Nanobody substitutions at a helical site on a bacterial sulfurtransferase

The site on this bacterial sulfurtransferase mixes acidic and basic side chains with aromatic and aliphatic ones, spread over helices and adjoining loops. A binder must cover the nonpolar patches while accommodating charges of both signs. All structures and binding effects described here come from computation rather than measurement.

The target sequence is: MSFSYNGRVFLTDSEGFLLNKDEWSENLMLFMAQNLGLTLTEQHKIVIYEVRAYYKEYATTPAMRVLITTLKKKGHTDLASSVTLARLFPDGAAKTAAKLAGLPKPVKCI

The starting nanobody is: QVQLVESGGGLVQAEGSLRLSCLVSGDISYTYLLGWYRQAPGKQREFVARINVFGTTYYADSVRGRFTISKDNSKKTLYLQMGSLQPEDTAVYYCRLLSYGDYWGQGTQVTVSS

Predicted structure:
């Protein structure tokens, strides 16, 4: 799958996750969010950037429980609940934040 | 590209005060969070305080009422005013900038003697 932005073609999987994470930018994130019908607030951006920081440290994308725990540890107690995250990301916070972060879909560790 | 340099750490007696500074250099046009974290010996790094682009502040419960975070955008400097210091505040204090990247300073040691 693919989409075009600013005269460039970006390859995705069938669910819209970027295949090349190194192509991510904030402007691309805003474009992808617009296509999902989301207007990103500062709270949305904090969640997305904490997911990017988590991936930089652990080389994996956090699932929902880990996302909530990470947000608490980083001092975002106002964001660290399933209710708040569902309000920010109605279609699933861990999945949507990873997609907008240009990162692989969250998977459970086996 | 973004560099953070902490200063102002040192040795202080209990009930004393210190002011930490963090000089930010590089491209900071899209900063979403500036904050202070600390790591005591044998412990995980923990959140201390953060300030958003609008000046709204947040504090860990352990420092609320004793520490004040502030910033001076013209000097590109983040501050942590630490009052009523206790031995359990002994740690390396780190400045953090979260934007499209996650940037950390090298830290400054704060030691509070009893």
């Amino acid at each position: 799958m693919s989409f075009s932005y600013n005269g460039r073609v970006f390859l995705t999987d069938s669910e819209g996750f970027l295949l090349n994470k190194d192509e991510w930018s904030e402007n691309l994130m805003l474009f992808m969010a617009q296509n999902l019908g989301l207007t990103l607030t500062e709270q949305h951006k904090i969640v997305i950037y904490e997911v990017r920081a988590y991936y930089k440290e652990y080389a994996t994308t956090p699932a929902m429980r880990v996302l909530i725990t990470t947000l608490k540890k980083k001092g975002h107690t106002d964001l660290a609940s399933s209710v708040t995250l569902a309000r920010l990301f109605p279609d699933g916070a861990a999945k949507t934040a990873a997609k907008l972060a240009g990162l692989p879909k969250p998977v459970k560790c086996i | 590209q973004v560099q953070l340099v902490e200063s102002g750490g040192g040795l202080v007696q209990a009930e004393g005060s210190l002011r930490l500074s963090c000089l930010v250099s590089g491209d900071i046009s899209y900063t979403y969070l500036l904050g202070w974290y600390r790591q005591a010996p044998g412990k995980q790094r923990e959140f201390v305080a953060r300030i958003n682009v609008f000046g709204t502040t947040y504090y860990a419960d352990s420092v609320r009422g004793r520490f004040t975070i502030s910033k001076d955008n013209s000097k590109k400097t983040l501050y942590l005013q630490m009052g009523s210091l206790q031995p359990e505040d002994t740690a390396v204090y780190y400045c953090r900038l979260l934007s499209y990247g996650d940037y950390w300073g090298q830290g400054t040691q704060v030691t509070v003697s009893s």

Residues are numbered sequentially along each chain, without an antibody numbering scheme. Each step makes one substitution in the running best.

It is L98I, in CDR3, whose consequences are reported first: predicted binding worsens greatly. The binder's leucine lies against target Y49 and E50, whereas the isoleucine variant cannot be placed on the target with confidence. Since the two side chains are isomers, the result suggests that branching near the backbone fits poorly here.

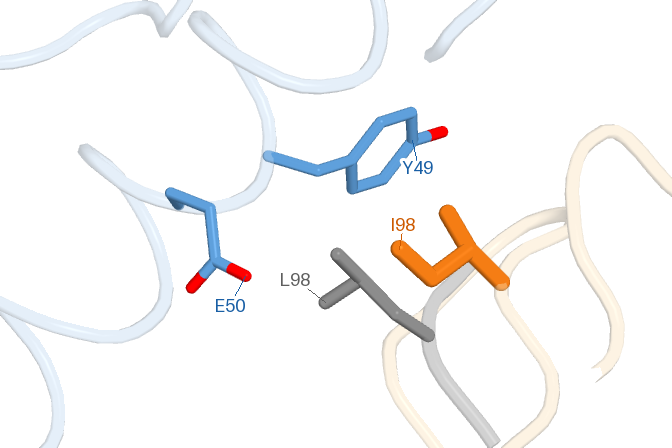
L98I is shown beside target Y49 and E50, with the old side chain gray, the new one orange and target residues blue. Here and below, any dashes link polar atoms that lie close in one sampled model; the discussion ignores those that don't recur across predictions.

With F54S in CDR2, the binder is predicted to outperform the running best. The phenylalanine rests on target E42, which the serine only grazes. A small polar group may be a better neighbor for a carboxylate than a nonpolar ring that screens it from water. F54S is carried forward.

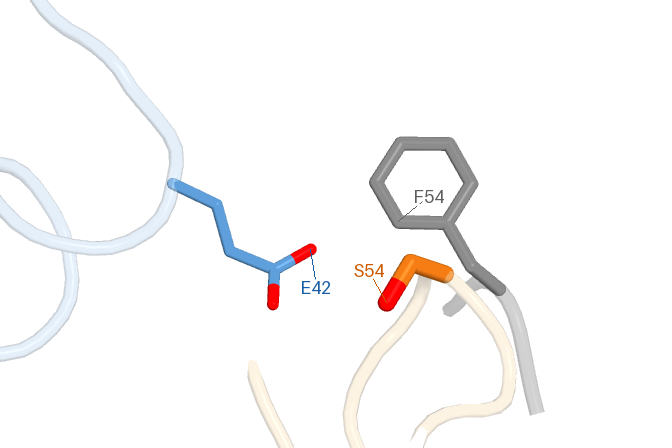
F54S is shown with target E42.

For the L98W variant, the computed strength of binding shrinks sharply. Leucine's packing against target Y49 and E50 gives way to an uncertain binding arrangement. Tryptophan, like isoleucine, is hydrophobic, so this position appears to require a particular shape as well.

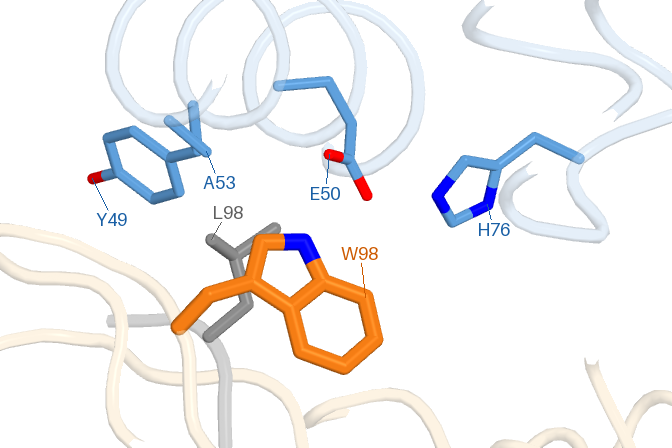
L98W is shown among target Y49, E50, A53 and H76.

The next substitution is Y100T, in CDR3, and predicted binding improves. Threonine keeps tyrosine's contacts with target W24, E26 and Y49, while a hydrogen bond to E26 is replaced by a backbone hydrogen bond with target R52. CDR1 also readjusts: binder Y32 leaves target E26, K45 and Y49, while binder T31 meets target K45 and binder L33 meets target I46. The smaller side chain may let both loops settle more favorably. Y100T joins F54S in the running best.

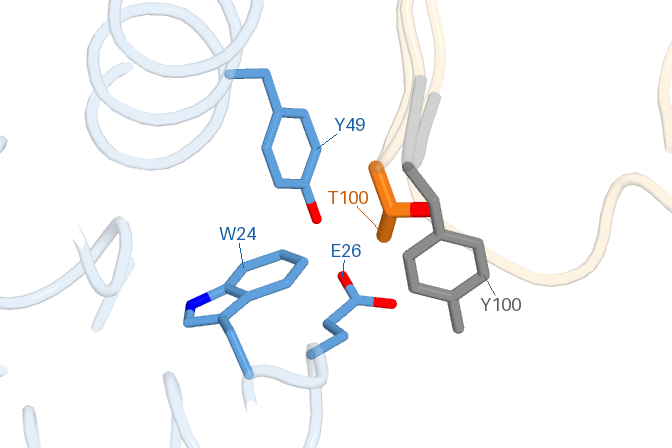
Y100T is shown with target W24, E26 and Y49.

With N52Y in CDR2, the modelled binder falls far short of the running best. Asparagine touches target E42 and hydrogen bonds to it; tyrosine touches E42 and I46 but lacks that bond. Binder Y32 takes over from T31 against target K45, and binder T100 loses target E26 and Y49. The ring probably costs a well-placed polar contact and disturbs the neighboring loops.

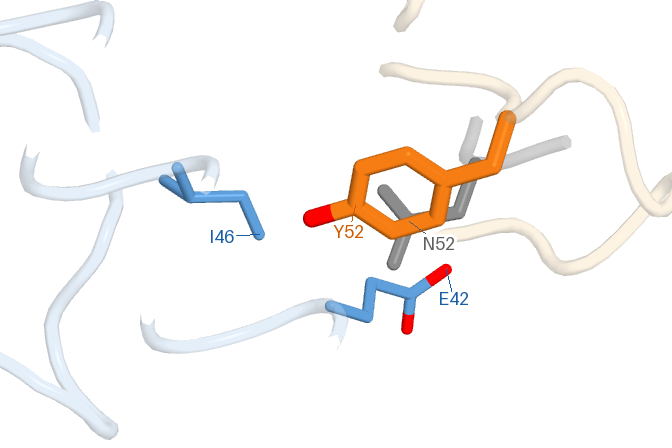
N52Y is shown with target E42 and I46.

For the S99L variant, altered in CDR3, the expected strength of binding declines. Serine and leucine both merely brush target Y49, so the added bulk brings no real packing. Meanwhile binder T31 and L33 lose their contacts with target K45 and I46, suggesting an indirect effect on CDR1.

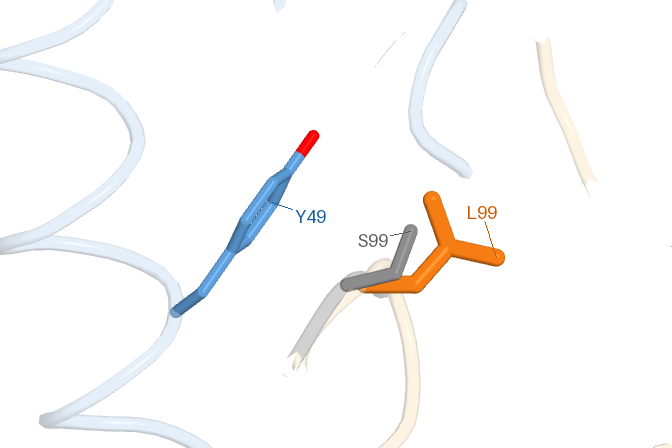
S99L is shown beside target Y49.

The following step concerns D102H, in CDR3: predicted binding worsens. Histidine keeps aspartate's contact with target A53 and adds a backbone hydrogen bond with target K56, while binder R96 now lies against target K74. The contacts do not clearly explain the decline, although losing a negative charge near these basic residues could contribute.

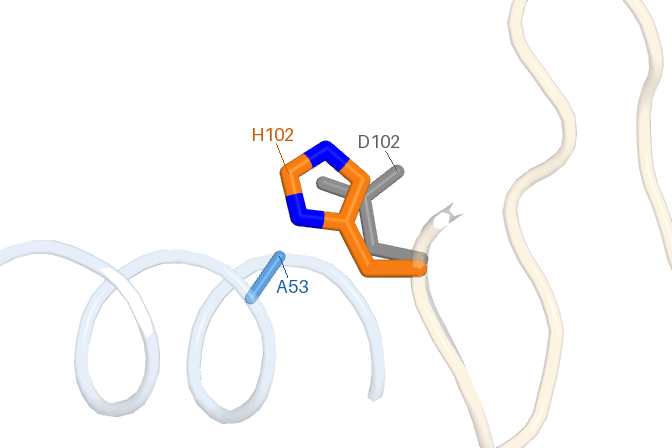
D102H is shown with target A53.

With R50W in CDR2, the binder is predicted to underperform the running best by a wide margin. Arginine hydrogen bonds to the backbone of target G75, touches H76 and forms a salt bridge with D78. Tryptophan instead lies against target E42, I46 and Y49, and the nanobody shifts. Binder Y32 and L33 reach target Y49 and binder Y37 bonds to target H76, but binder Y30, T31 and L33 lose their earlier partners. The bulky ring apparently forces a poorer overall fit.

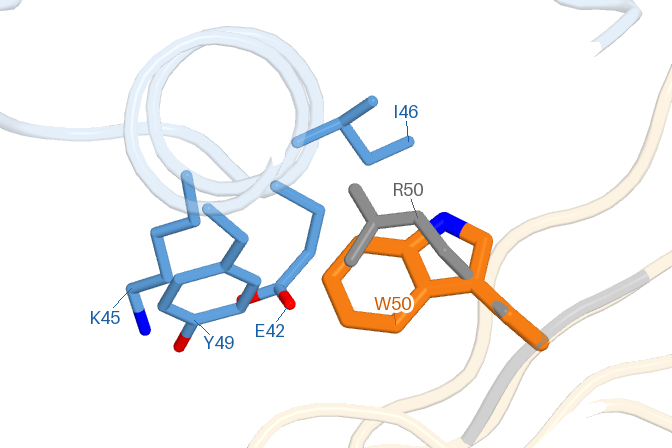
R50W is shown with target E42, K45, I46 and Y49, with the old binder laid onto the new pose.

For the L33D variant, altered in CDR1, the computed strength of binding drops steeply. Leucine contacts target I46, while the aspartate variant has no reliably modelled position on the target. A carboxylate facing this nonpolar side chain would probably give up water without gaining a partner.

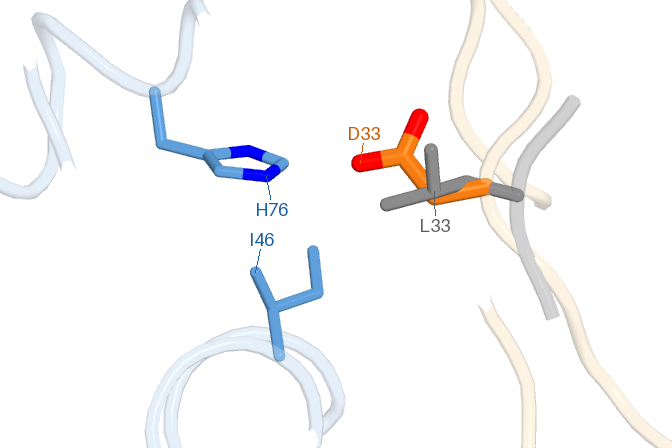
L33D is shown with target I46 and H76.

The substitution examined next is L98D, and predicted binding worsens markedly. Leucine's contacts with target Y49 and E50 again give way to an uncertain complex. Aspartate offers little nonpolar surface and could repel E50. Together with isoleucine and tryptophan, it points to a need for both the shape and the hydrophobicity of leucine.

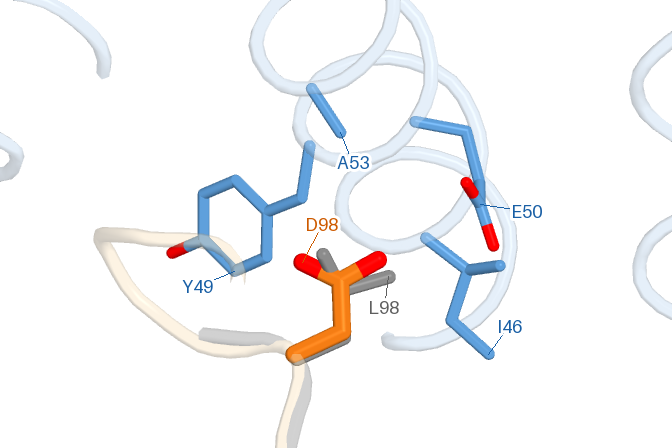
L98D is shown with target I46, Y49, E50 and A53, with the variant laid onto the earlier design's pose.

With R50N in place, the binder is expected to surpass the running best. Arginine's contacts with target G75, H76 and D78 disappear, including the salt bridge. Asparagine instead hydrogen bonds to the backbone of target K74, as binder framework residue Y37 loses its own bond to that backbone. Set beside the tryptophan result, this suggests that a compact polar side chain suits the position better than a large one. R50N is retained along with F54S and Y100T.

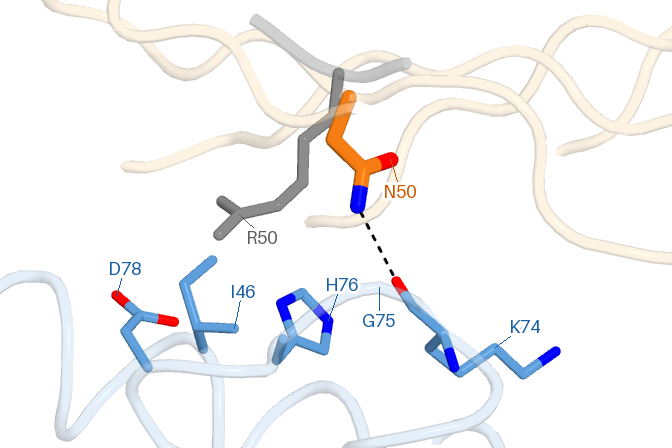
R50N is shown with target I46, K74, G75, H76 and D78.

For the Y30F variant, altered in CDR1, the predicted strength of binding persists at about the same level. Tyrosine touches target E26, whereas phenylalanine makes no lasting contact with the target. The hydroxyl and this contact seem to contribute little, and the running best keeps Y30.

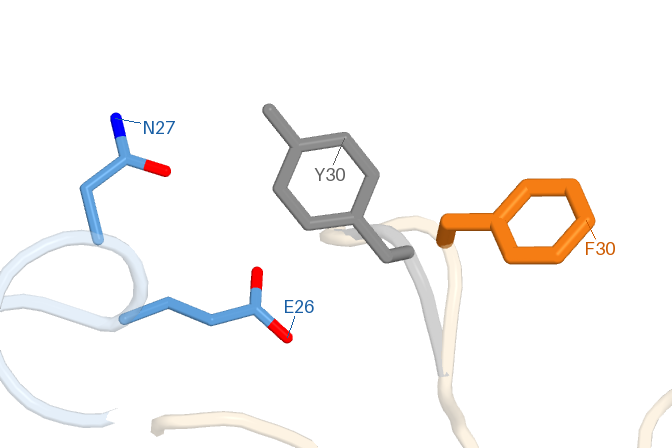
Y30F is shown with target E26 and N27.

Attention turns to R96Y, in CDR3: modelled binding worsens greatly. Arginine forms a salt bridge with target E50, although it also sits near the like charge of target K74. Tyrosine only skims target E50, A53 and K74. A new hydrogen bond from binder Y58 to target D78 and a salt bridge from binder D102 to target K56 do not compensate. Pairing with E50 therefore seems to outweigh any repulsion from K74.

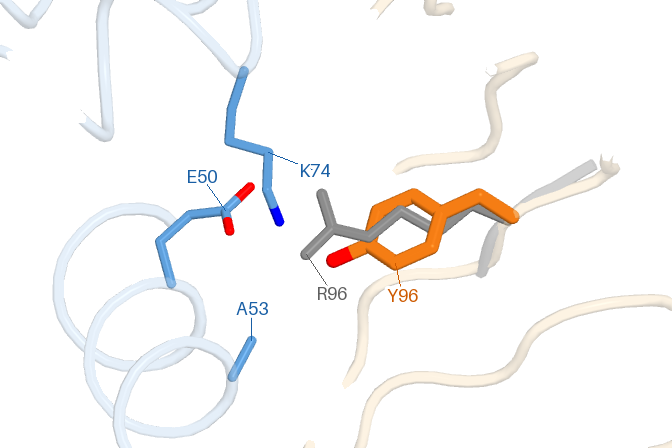
R96Y is shown with target E50, A53 and K74.

With S99E in place, the binder is predicted to trail the running best by far. Serine has only slight contact with target Y49, yet the glutamate variant yields no dependable complex. Direct contacts do not account for this. As leucine is also unfavorable, a small residue may be needed to preserve the shape of CDR3.

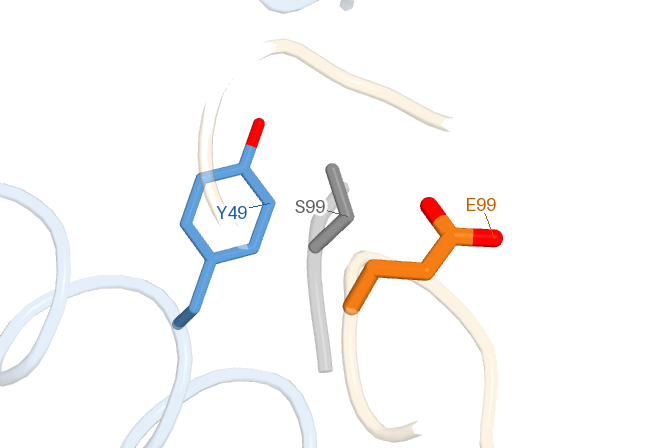
S99E is shown beside target Y49.

For the D102G variant, the expected strength of binding falls sharply. In the current running best, aspartate touches target A53 and has a backbone hydrogen bond with target K56; glycine keeps only a faint contact with A53. The nanobody shifts, bringing binder L33 to target Y49 and binder Y37 to target H76, while binder T31 loses target K45 and binder F47 loses target K74. Aspartate may thus help hold the whole binder in register.

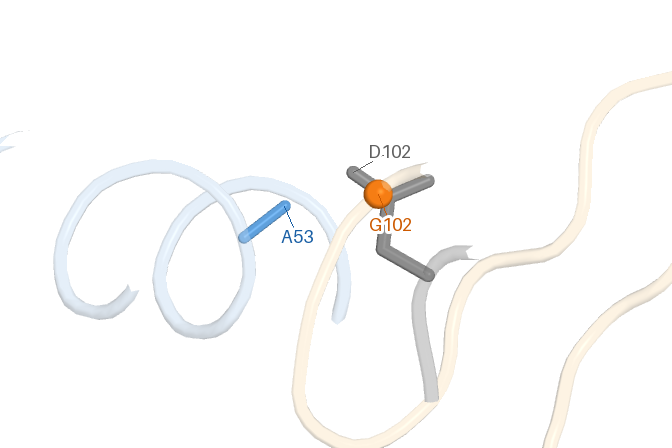
D102G is shown with target A53.

The substitution considered here is D102N, and predicted binding worsens greatly. Asparagine still touches target A53 but lacks the backbone bond with target K56. The nanobody again shifts: binder Y58 bonds to target D78, while binder T31 and N52 lose their hydrogen bonds to target K45 and E42. Asparagine is nearly the size of aspartate, and all three replacements remove the negative charge, so that charge is the likely requirement.

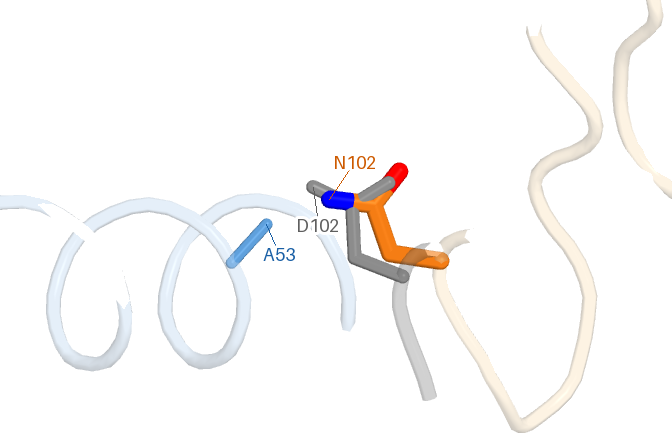
D102N is shown with target A53.

With T100F in place, the binder is computed to underperform the running best. Phenylalanine keeps threonine's contacts with target E26 and Y49 but loses W24 and the backbone hydrogen bond with R52. Binder T31 also loses its hydrogen bond to target K45. Both aromatic residues tried here fare worse than threonine, which suggests that a ring is too bulky.

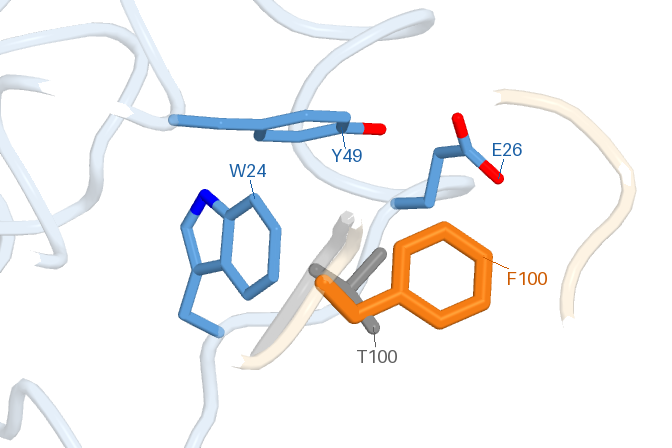
T100F is shown with target W24, E26 and Y49.

The best design overall carries F54S, Y100T and R50N. It is predicted to bind far better than the starting nanobody, and its interface is modelled with confidence.

Its sequence is: QVQLVESGGGLVQAEGSLRLSCLVSGDISYTYLLGWYRQAPGKQREFVANINVSGTTYYADSVRGRFTISKDNSKKTLYLQMGSLQPEDTAVYYCRLLSTGDYWGQGTQVTVSS

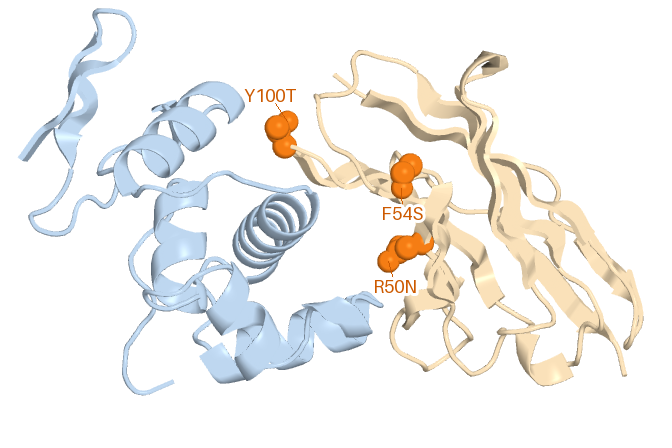
The final complex is shown with the target pale blue, the binder pale orange and the side chains that differ from the start as orange spheres.

The predictions favor an interface built around CDR3. Binder position 98 needs leucine against target Y49 and E50, and position 96 favors arginine paired with E50. Position 100 prefers compact threonine beside target W24, E26, Y49 and R52. Position 102 favors aspartate near target A53 and K56, and position 99 is best left as a small serine.

In CDR2 the predictions favor small polar side chains: asparagine at 50 for the backbone of target K74, asparagine at 52 for target E42, and serine at 54. In CDR1, leucine is preferred to aspartate at 33, and position 30 accepts either tyrosine or phenylalanine. Binder T31 against target K45 and Y49, and framework Y37 and F47 around target K74 and G75, complete the interface but are not varied. The changes predicted to be unfavorable are aromatic rings at binder positions 50, 52, 54, 96, 98 and 100, acidic residues at 33, 98 and 99, isoleucine at 98, leucine at 99, and removal of the negative charge at 102.